# Shaping a minibinder for a SUF system NifU family protein

The target is a SUF system NifU family Fe-S cluster assembly protein from the Terrabacteria group: MPDRDLEDLYRAILLDHYRNPRRRGRLDGEGVVSADGANPLCGDEITVDLRLDSQGRVVEATFEGTGCSISQASASLMMEYVEGGSAERAQAGVATFQEMMTSGEAPADFGDIEALAGVARFPVRVKCASLGWKTLEQALQVAGRGETRAAGRVTTDERSSGDE

The starting design is an 81-residue minibinder: SALLRQVLFPAELVFAAPPDPDNQTPAEAEIYARERDRGLREFVAELRRRGLERMTYAEIEAVMIRYEREIHRRYRALVRQ

Predicted starting complex, target first:
């Protein structure tokens, strides 16, 4: 049985990240790699931009997108996790997040991201929470290949995803 | 119950989000808050009526999605009147 004070804290953390998203926006220019993701089951969409330095550190990160409160809060927490760290740390975080969504239990030292462990039982919400992290993984793979943008994105409507 | 608390955690997060959060006036936010609270009570009542202990997590989630949509539908109808 979870602690009521802990559940209240986790809910407050997630609501804050939803209402005050960290690093919402776009990046362009030198050193930026980008990837797009979509969850066709719930219609969530996200773009992740990373600015990497010559040593492979993520010196700046942003996301932009539409989606449920859980997908937005998860992306906001992800930004805090990856900015200022190495690409390797970011990749390890992706794996750790995926494990948390499978087990329903947060690992030690995952910080405020552990607030999301409570959605692991709900298949649709797992996809919402995971979208940003899978998109981050794509961006990191692009950077590892020396490219600037992930090839292709399958959406429910390719033209509508470009219509701002 | 512990199961109900586990279900309410994501439900309260999901129901907190209006359909168009960037274009909401303070008066519309008040309307949404009332419809959210109403929808949450109705959601809990529905789970109790169905027998929460006999439902799978997928079934509970389907009900949650339906009530999210109903909250949004009612809200849109009220702000467009």
């Amino acid at each position: 049985m979870p602690d009521r004070d802990l559940e209240d804290l986790y809910r407050a953390i997630l609501l804050d990240h939803y209402r005050n998203p960290r690093r919402r926006g776009r990046l362009d220019g030198e050193g930026v790699v980008s990837a797009d993701g979509a969850n066709p089951l719930c219609g969530d969409e996200i773009t992740v931009d990373l600015r990497l330095d010559s040593q492979g550190r993520v010196v700046e990160a942003t996301f932009e997108g539409t989606g449920c409160s859980i997908s937005q809060a998860s992306a906001s927490l992800m930004m805090e996790y990856v900015e200022g760290g190495s690409a390797e740390r970011a990749q390890a975080g992706v794996a750790t997040f995926q494990e948390m969504m499978t087990s329903g239990e947060a690992p030690a030292d995952f910080g405020d991201i552990e607030a999301l462990a409570g959605v692991a039982r709900f298949p649709v919400r797992v996809k919402c929470a995971s979208l940003g992290w899978k998109t981050l993984e794509q961006a990191l793979q692009v950077a590892g290949r020396g490219e600037t943008r992930a090839a292709g994105r399958v959406t429910t409507d390719e033209r509508s995803s470009g219509d701002e | 119950s512990a199961l109900l608390r586990q279900v309410l955690f994501p439900a309260e997060l999901v129901f907190a989000a209006p359909p168009d959060p960037d274009n909401q006036t303070p008066a519309e936010a008040e309307i949404y808050a009332r419809e959210r609270d109403r929808g949450l009570r109705e959601f809990v009542a529905e789970l109790r009526r169905r027998g929460l202990e006999r439902m799978t997590y997928a079934e509970i989630e389907a009900v949650m999605i339906r009530y999210e949509r109903e909250i949004h539908r009612r809200y849109r109808a009220l702000v467009r009147q």

The site on the target includes a helix carrying Tyr10, Arg11, Leu14, Leu15 and Tyr18, the neighboring Ser69 and Ile70, and a stretch from Gly118 to Arg125. The binder faces it mainly with its first and third helices. Nothing here is measured by experiment: structures and binding effects are both computed predictions.

Each candidate changes the working design, meaning the best binder so far, and is compared with it.

## 1. A17L + I60W

Binder Ala17, in a loop, rests against target Tyr18 and Ser69, while Ile60, in the binder's third helix, grazes target Phe122. What happens when both grow?

The pair is predicted to impair binding greatly and is dropped. No reliable bound arrangement emerges. Crowding is plausible, but either change could be responsible.

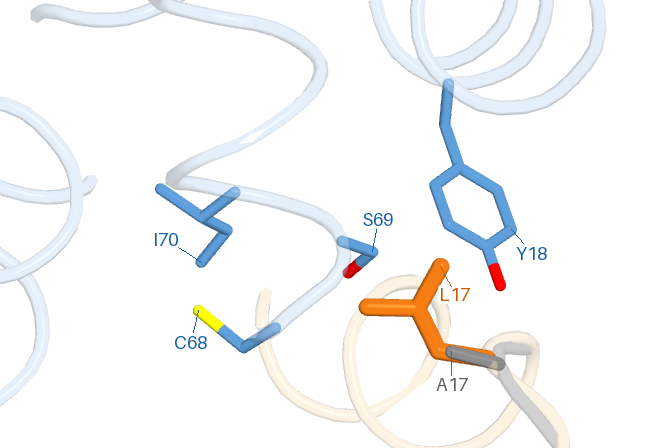
A17L, laid onto the earlier pose, with the old side chain gray, the new one orange, and target Tyr18, Cys68, Ser69 and Ile70 blue. Dashes in these pictures mark polar contacts in a single prediction; a bond that most other predictions lack is treated as absent in the text.

## 2. E61R

In the binder's third helix, Glu61 lies against target Phe122 and Val124 and hydrogen-bonds to the backbone of Val124 and Arg125. How does arginine fare there?

The calculation strongly disfavors it and cannot place the binder with confidence. Arginine cannot accept hydrogen bonds from backbone amides as a carboxylate does, and target Arg125 may repel it. Glutamate stays.

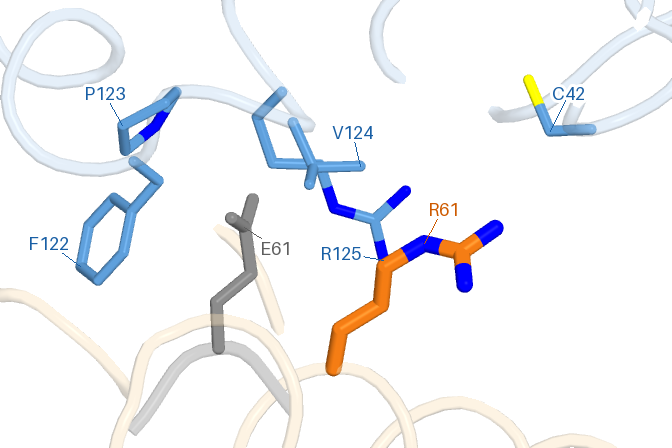
E61R with target Phe122, Pro123, Val124 and Arg125.

## 3. P21A

The binder's loop residue Pro21 only brushes target Tyr18. Does trading it for alanine matter?

This candidate is expected to be a stronger binder and becomes the working design. Alanine makes equally little contact. Elsewhere, binder Phe9 reaches target Gly118, and binder Arg5 no longer sits near the like charge of target Arg4. Freeing the loop may let the binder settle differently, though local contacts do not explain the gain.

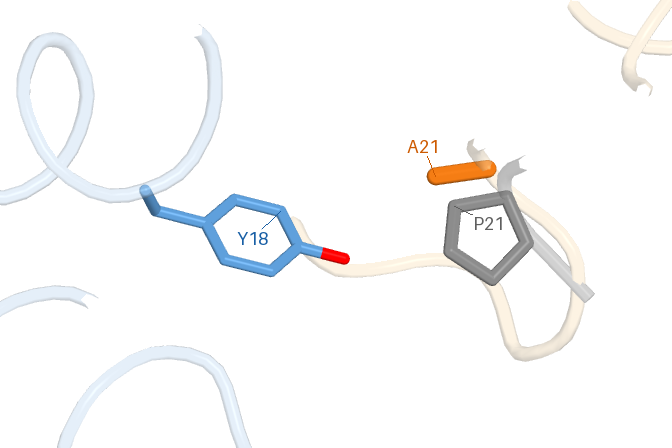
P21A with target Tyr18.

## 4. R5W + P10D

On the binder's first helix, Arg5 skims target Glu7 and Pro10 leans on target Phe122. What do tryptophan and aspartate do in their places?

Together they give a much weaker predicted binder, which is set aside. Its position on the target is uncertain. A charge beside Phe122 could be costly to bury, but the tryptophan's effect cannot be separated out.

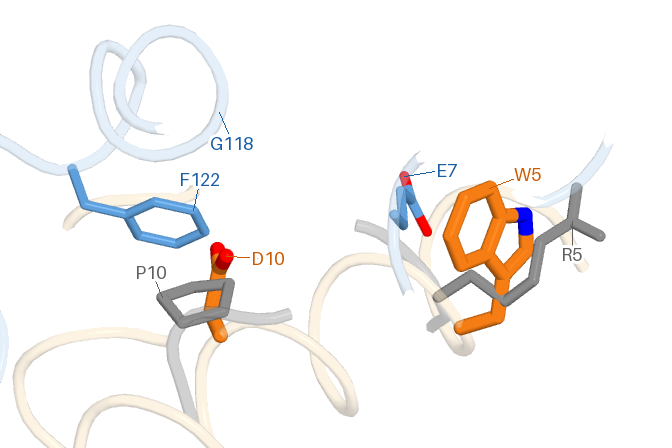
R5W + P10D, laid onto the earlier pose, with target Glu7, Gly118 and Phe122.

## 5. Q6E + V14F

Binder Gln6 lightly touches target Arg121 and Phe122, and binder Val14 sits against target Ile70 and Arg125. How does the first helix take an acid and an aromatic ring?

The calculation disfavors the pair, so neither is kept. The glutamate grazes Arg121, and the phenylalanine retains valine's partners. Binder Leu13 gains contact with target Ser69, but it and binder Glu12 lose their packing against target Arg11, while binder Phe9 leaves target Gly118. The larger ring may nudge the helix.

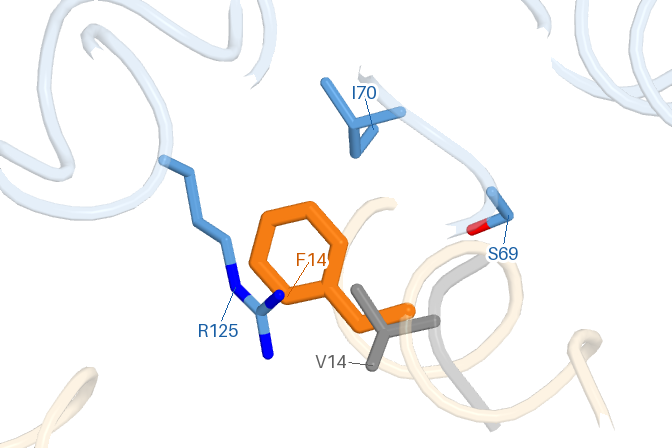
V14F with target Ser69, Ile70 and Arg125.

## 6. I60L

Binder Ile60 has only a glancing contact with target Phe122. What follows from substituting its isomer, leucine?

Binding is predicted to suffer badly, and isoleucine stays. There is no dependable model of this complex, and so faint a contact does not explain the loss. Isoleucine's shape may matter for the binder's own packing.

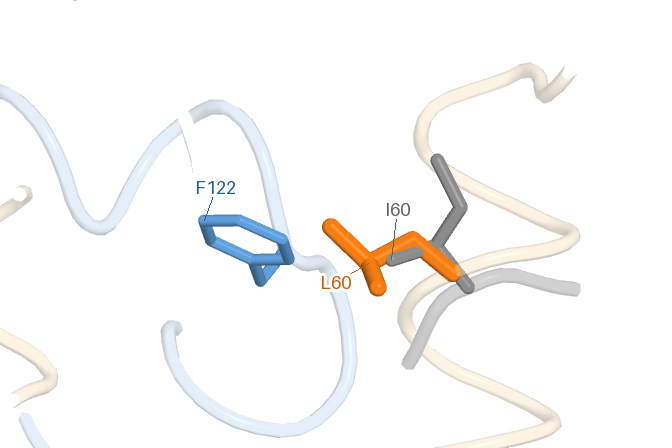
I60L with target Phe122.

## 7. E61M

Binder Glu61 now lies along target Phe122, Pro123 and Val124, still bonded to the backbone of Val124 and Arg125. What if uncharged methionine takes over?

The candidate is expected to be a far weaker binder and is discarded. It finds no convincing placement. Since neutral and positive replacements both fare poorly, the carboxylate's hydrogen bonds are probably what this position needs.

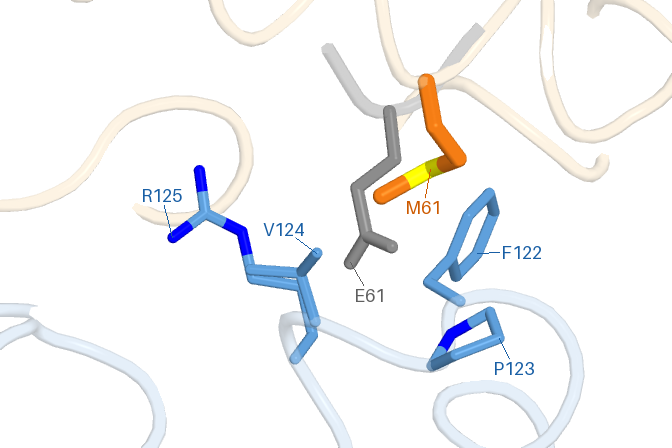
E61M with target Phe122, Pro123, Val124 and Arg125.

## 8. P10V

Binder Pro10 meets target Phe122 from within the first helix. How does valine compare?

It is predicted to improve binding greatly and joins the working design. Valine contacts target Val119, Phe122 and Arg125. Binder Glu61 gains a salt bridge to that arginine, although binder Phe9 loses target Leu14. The branched, nonpolar side chain probably fills the space better, and replacing proline restores a backbone amide that may steady the helix.

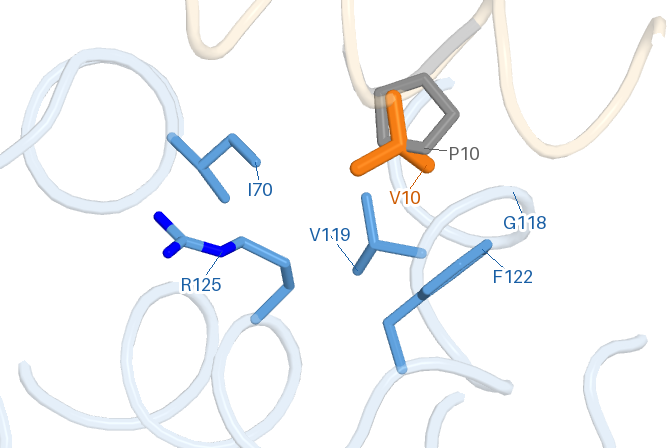
P10V with target Val119, Phe122 and Arg125.

## 9. V7Y

One helical turn earlier, binder Val7 also rests on target Phe122. What comes of offering that ring a tyrosine?

This change is heavily disfavored by the calculation and is not kept. Tyrosine still meets Phe122, but binder Phe9 and Val10 lose target Gly118 and Val119, respectively. Its bulk may prop the helix away from that surface.

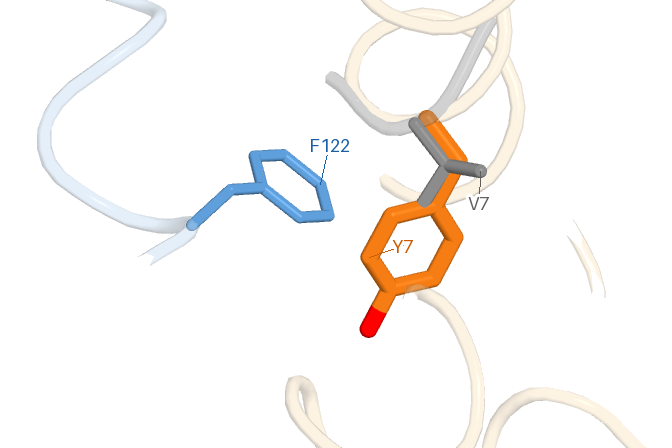
V7Y with target Phe122.

## 10. V10A + Y57P

Binder Val10 touches target Val119, Phe122 and Arg125, while Tyr57, in the binder's third helix, covers target Arg121 and Phe122. How do alanine and proline serve instead?

A much weaker binder is expected, so the working design stands. Alanine keeps only Phe122 and proline only Arg121. Binder Phe9 picks up target Leu14 and Val119, and binder Ile60 meets target Phe122, apparently without compensating. Both changes remove packing, and proline may also distort its helix.

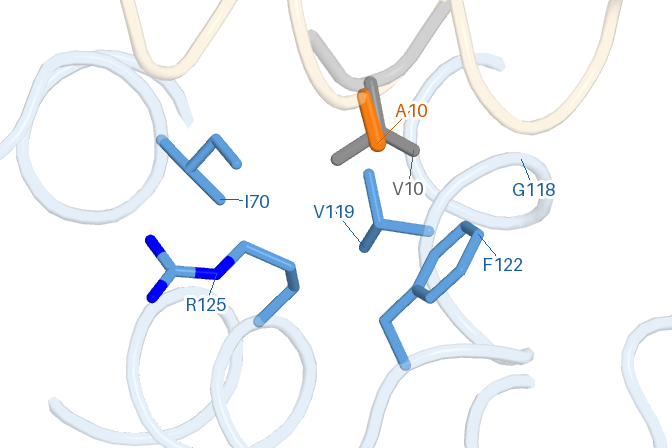
V10A with target Val119, Phe122 and Arg125.

## 11. V10E

Binder Val10 contacts the target's positive Arg125 as well as nonpolar Val119 and Phe122. Does glutamate suit these surroundings?

It is predicted to impair binding severely, and valine remains. Glutamate does form a salt bridge with Arg125 and hydrogen bonds with target Ser69. However, the binder shifts: its Arg5 loses a salt bridge to target Glu7, its Phe9 leaves target Gly118, and its Tyr57 leaves target Phe122. The new polar bonds seem not to repay the lost fit.

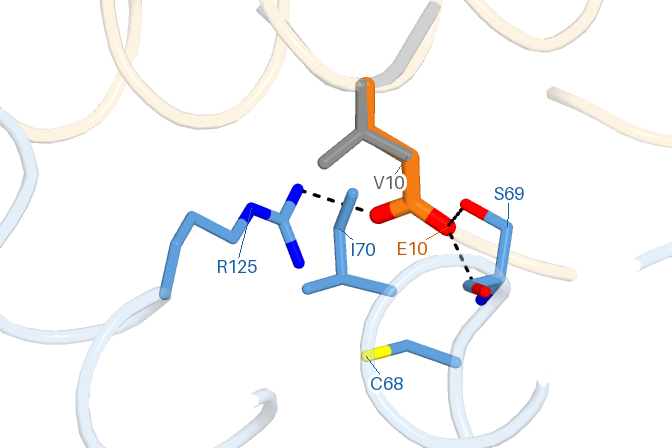
V10E, with the old binder laid onto the new pose, beside target Cys68, Ser69, Ile70 and Arg125.

## 12. E12W

Glu12, on the binder's first helix, lies against target Arg11 and forms a salt bridge with it. What does tryptophan make of this partner?

The calculation disfavors the swap, and glutamate is retained. Tryptophan still touches the arginine but cannot pair with its charge, which likely accounts for the loss.

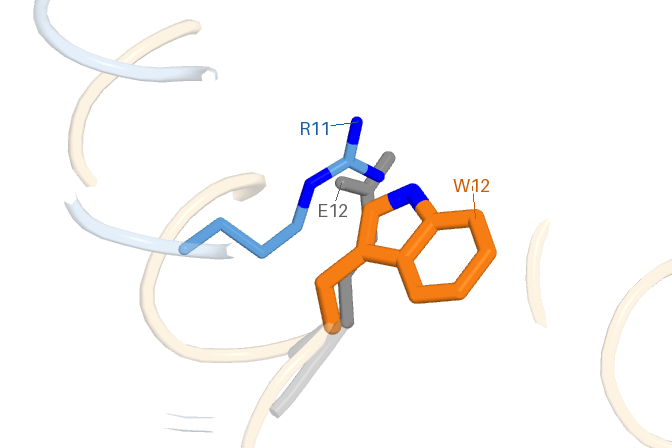
E12W with target Arg11.

## 13. A17S + V63L

Binder Ala17 sits against target Tyr18, whereas Val63, in the binder's third helix, has no lasting target contact. What is the effect of serine and leucine?

The pair is predicted to improve binding, and both are carried forward. Serine hydrogen-bonds to the backbone of target Ser69, while leucine stays out of the interface. The new bond is a plausible cause, but leucine could also stabilize its helix, so the credit cannot be assigned.

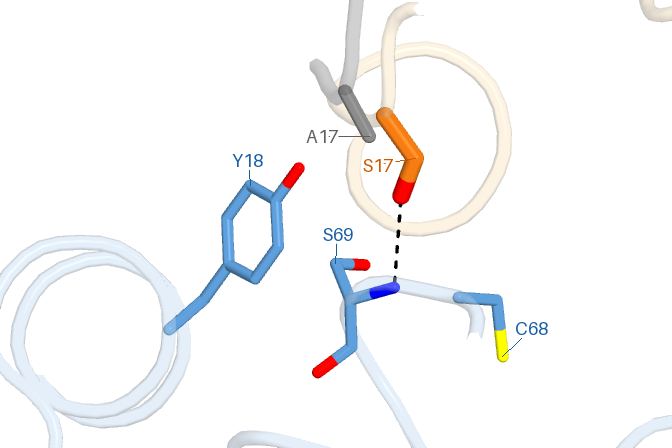
A17S with target Tyr18, Cys68 and Ser69.

## 14. V7T + L13Y

Binder Val7 now only grazes target Phe122. Binder Leu13 nestles among target Leu14, Leu15 and Ile70, its backbone hydrogen-bonded to target Ser69. How are threonine and tyrosine received?

They are strongly disfavored by the calculation and left behind. No trustworthy complex results. Tyrosine may be too large and polar for this nonpolar patch, though threonine could contribute too.

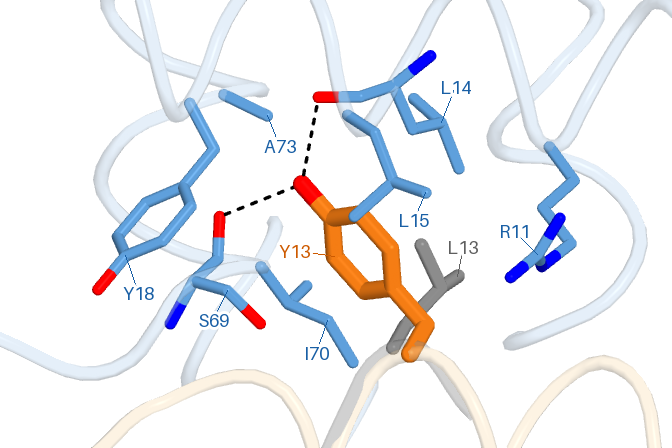
L13Y with target Leu14, Leu15, Ser69 and Ile70.

## 15. F9T + L13V

Binder Phe9 contacts target Tyr10, Arg11 and Gly118, and binder Leu13 contacts target Leu14, Leu15 and Ile70. What if both shrink?

Predicted binding is essentially unchanged, and the working design stays. Threonine keeps Tyr10 and Arg11 and hydrogen-bonds to target Glu7. Valine retains leucine's contacts and adds packing against target Ser69. Binder Ser17 moves its hydrogen bond to target Tyr18, and binder Tyr57 gains one to target Arg121, but binder Arg5 loses its salt bridge and binder Val10 loses target Arg125. Gains and losses appear to cancel.

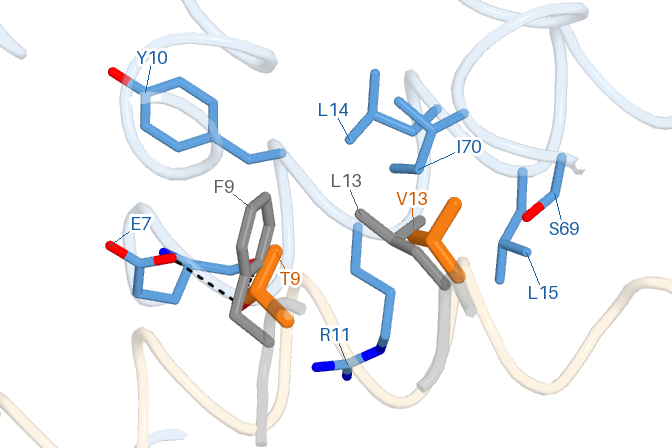
F9T + L13V with target Glu7, Tyr10, Arg11, Leu14, Leu15 and Ile70.

## 16. Q6F + A16L

Binder Gln6 rests on target Phe122, and binder Ala16 just reaches target Leu15, Tyr18 and Ser69. How do larger, nonpolar side chains behave at these first-helix positions?

The candidate is expected to be a weaker binder and is not adopted. Phenylalanine spreads over target Gly118, Arg121 and Phe122, and leucine meets Tyr18 and Ser69. Yet binder Phe9 loses target Gly118, and binder Val10 loses target Val119 and Arg125. Contact at the edges may come at the center's expense.

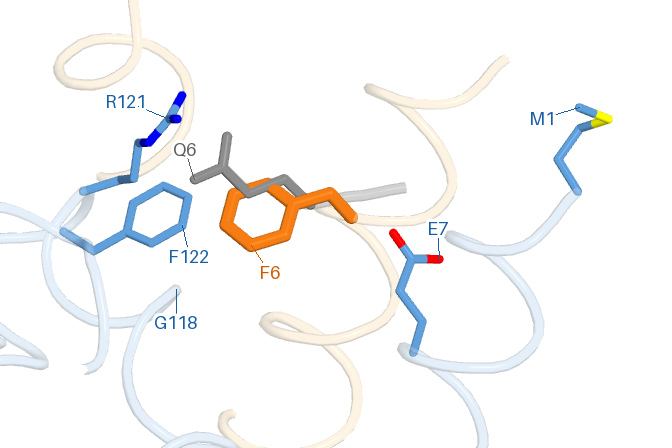
Q6F with target Gly118, Arg121 and Phe122.

## 17. I65W

Ile65, on the binder's third helix, leans against target Val124. What difference does tryptophan make?

It is predicted to impair binding sharply, so isoleucine stays. The ring keeps Val124 and reaches target Cys42. Target Arg125 gains a salt bridge with binder Glu68, but loses its bridge to binder Glu61 and its packing with binder Val10. Disturbing that arginine is the likely cost.

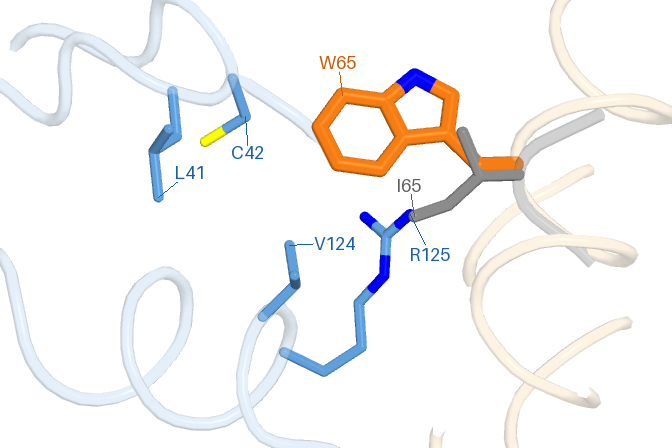
I65W with target Leu41, Cys42, Val124 and Arg125.

## What this target wants

The best design carries P10V + A17S + P21A + V63L and is expected to be a far stronger binder than the start, with a confidently modelled interface: SALLRQVLFVAELVFASPPDADNQTPAEAEIYARERDRGLREFVAELRRRGLERMTYAEIEALMIRYEREIHRRYRALVRQ

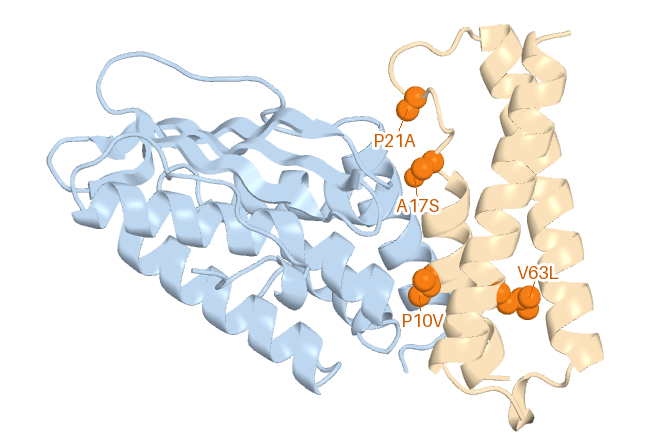
The final complex, with the target pale blue, the binder pale orange and the side chains that differ from the start as orange spheres.

The predictions favor two anchors on the binder: a compact, nonpolar valine at position 10, against target Val119, Phe122 and Arg125, and a glutamate at 61, bonded to the backbone of target Val124 and Arg125.

Around these, they favor an acid at binder position 12 for target Arg11, an aliphatic residue at 13 for target Leu14, Leu15 and Ile70, and isoleucine at 60 and 65. Binder Tyr57 and Phe9 supply further packing, although threonine at 9 is tolerated alongside valine at 13. In the binder's loop, alanine is preferred to proline at 21, and serine at 17 is favored together with leucine at 63 in the third helix.

The calculations argue against an acid at binder position 10, removing the acid at 12 or 61, and large rings at 7 or 65. Added contacts tend to be disfavored when they loosen the existing fit along target Gly118 to Arg125.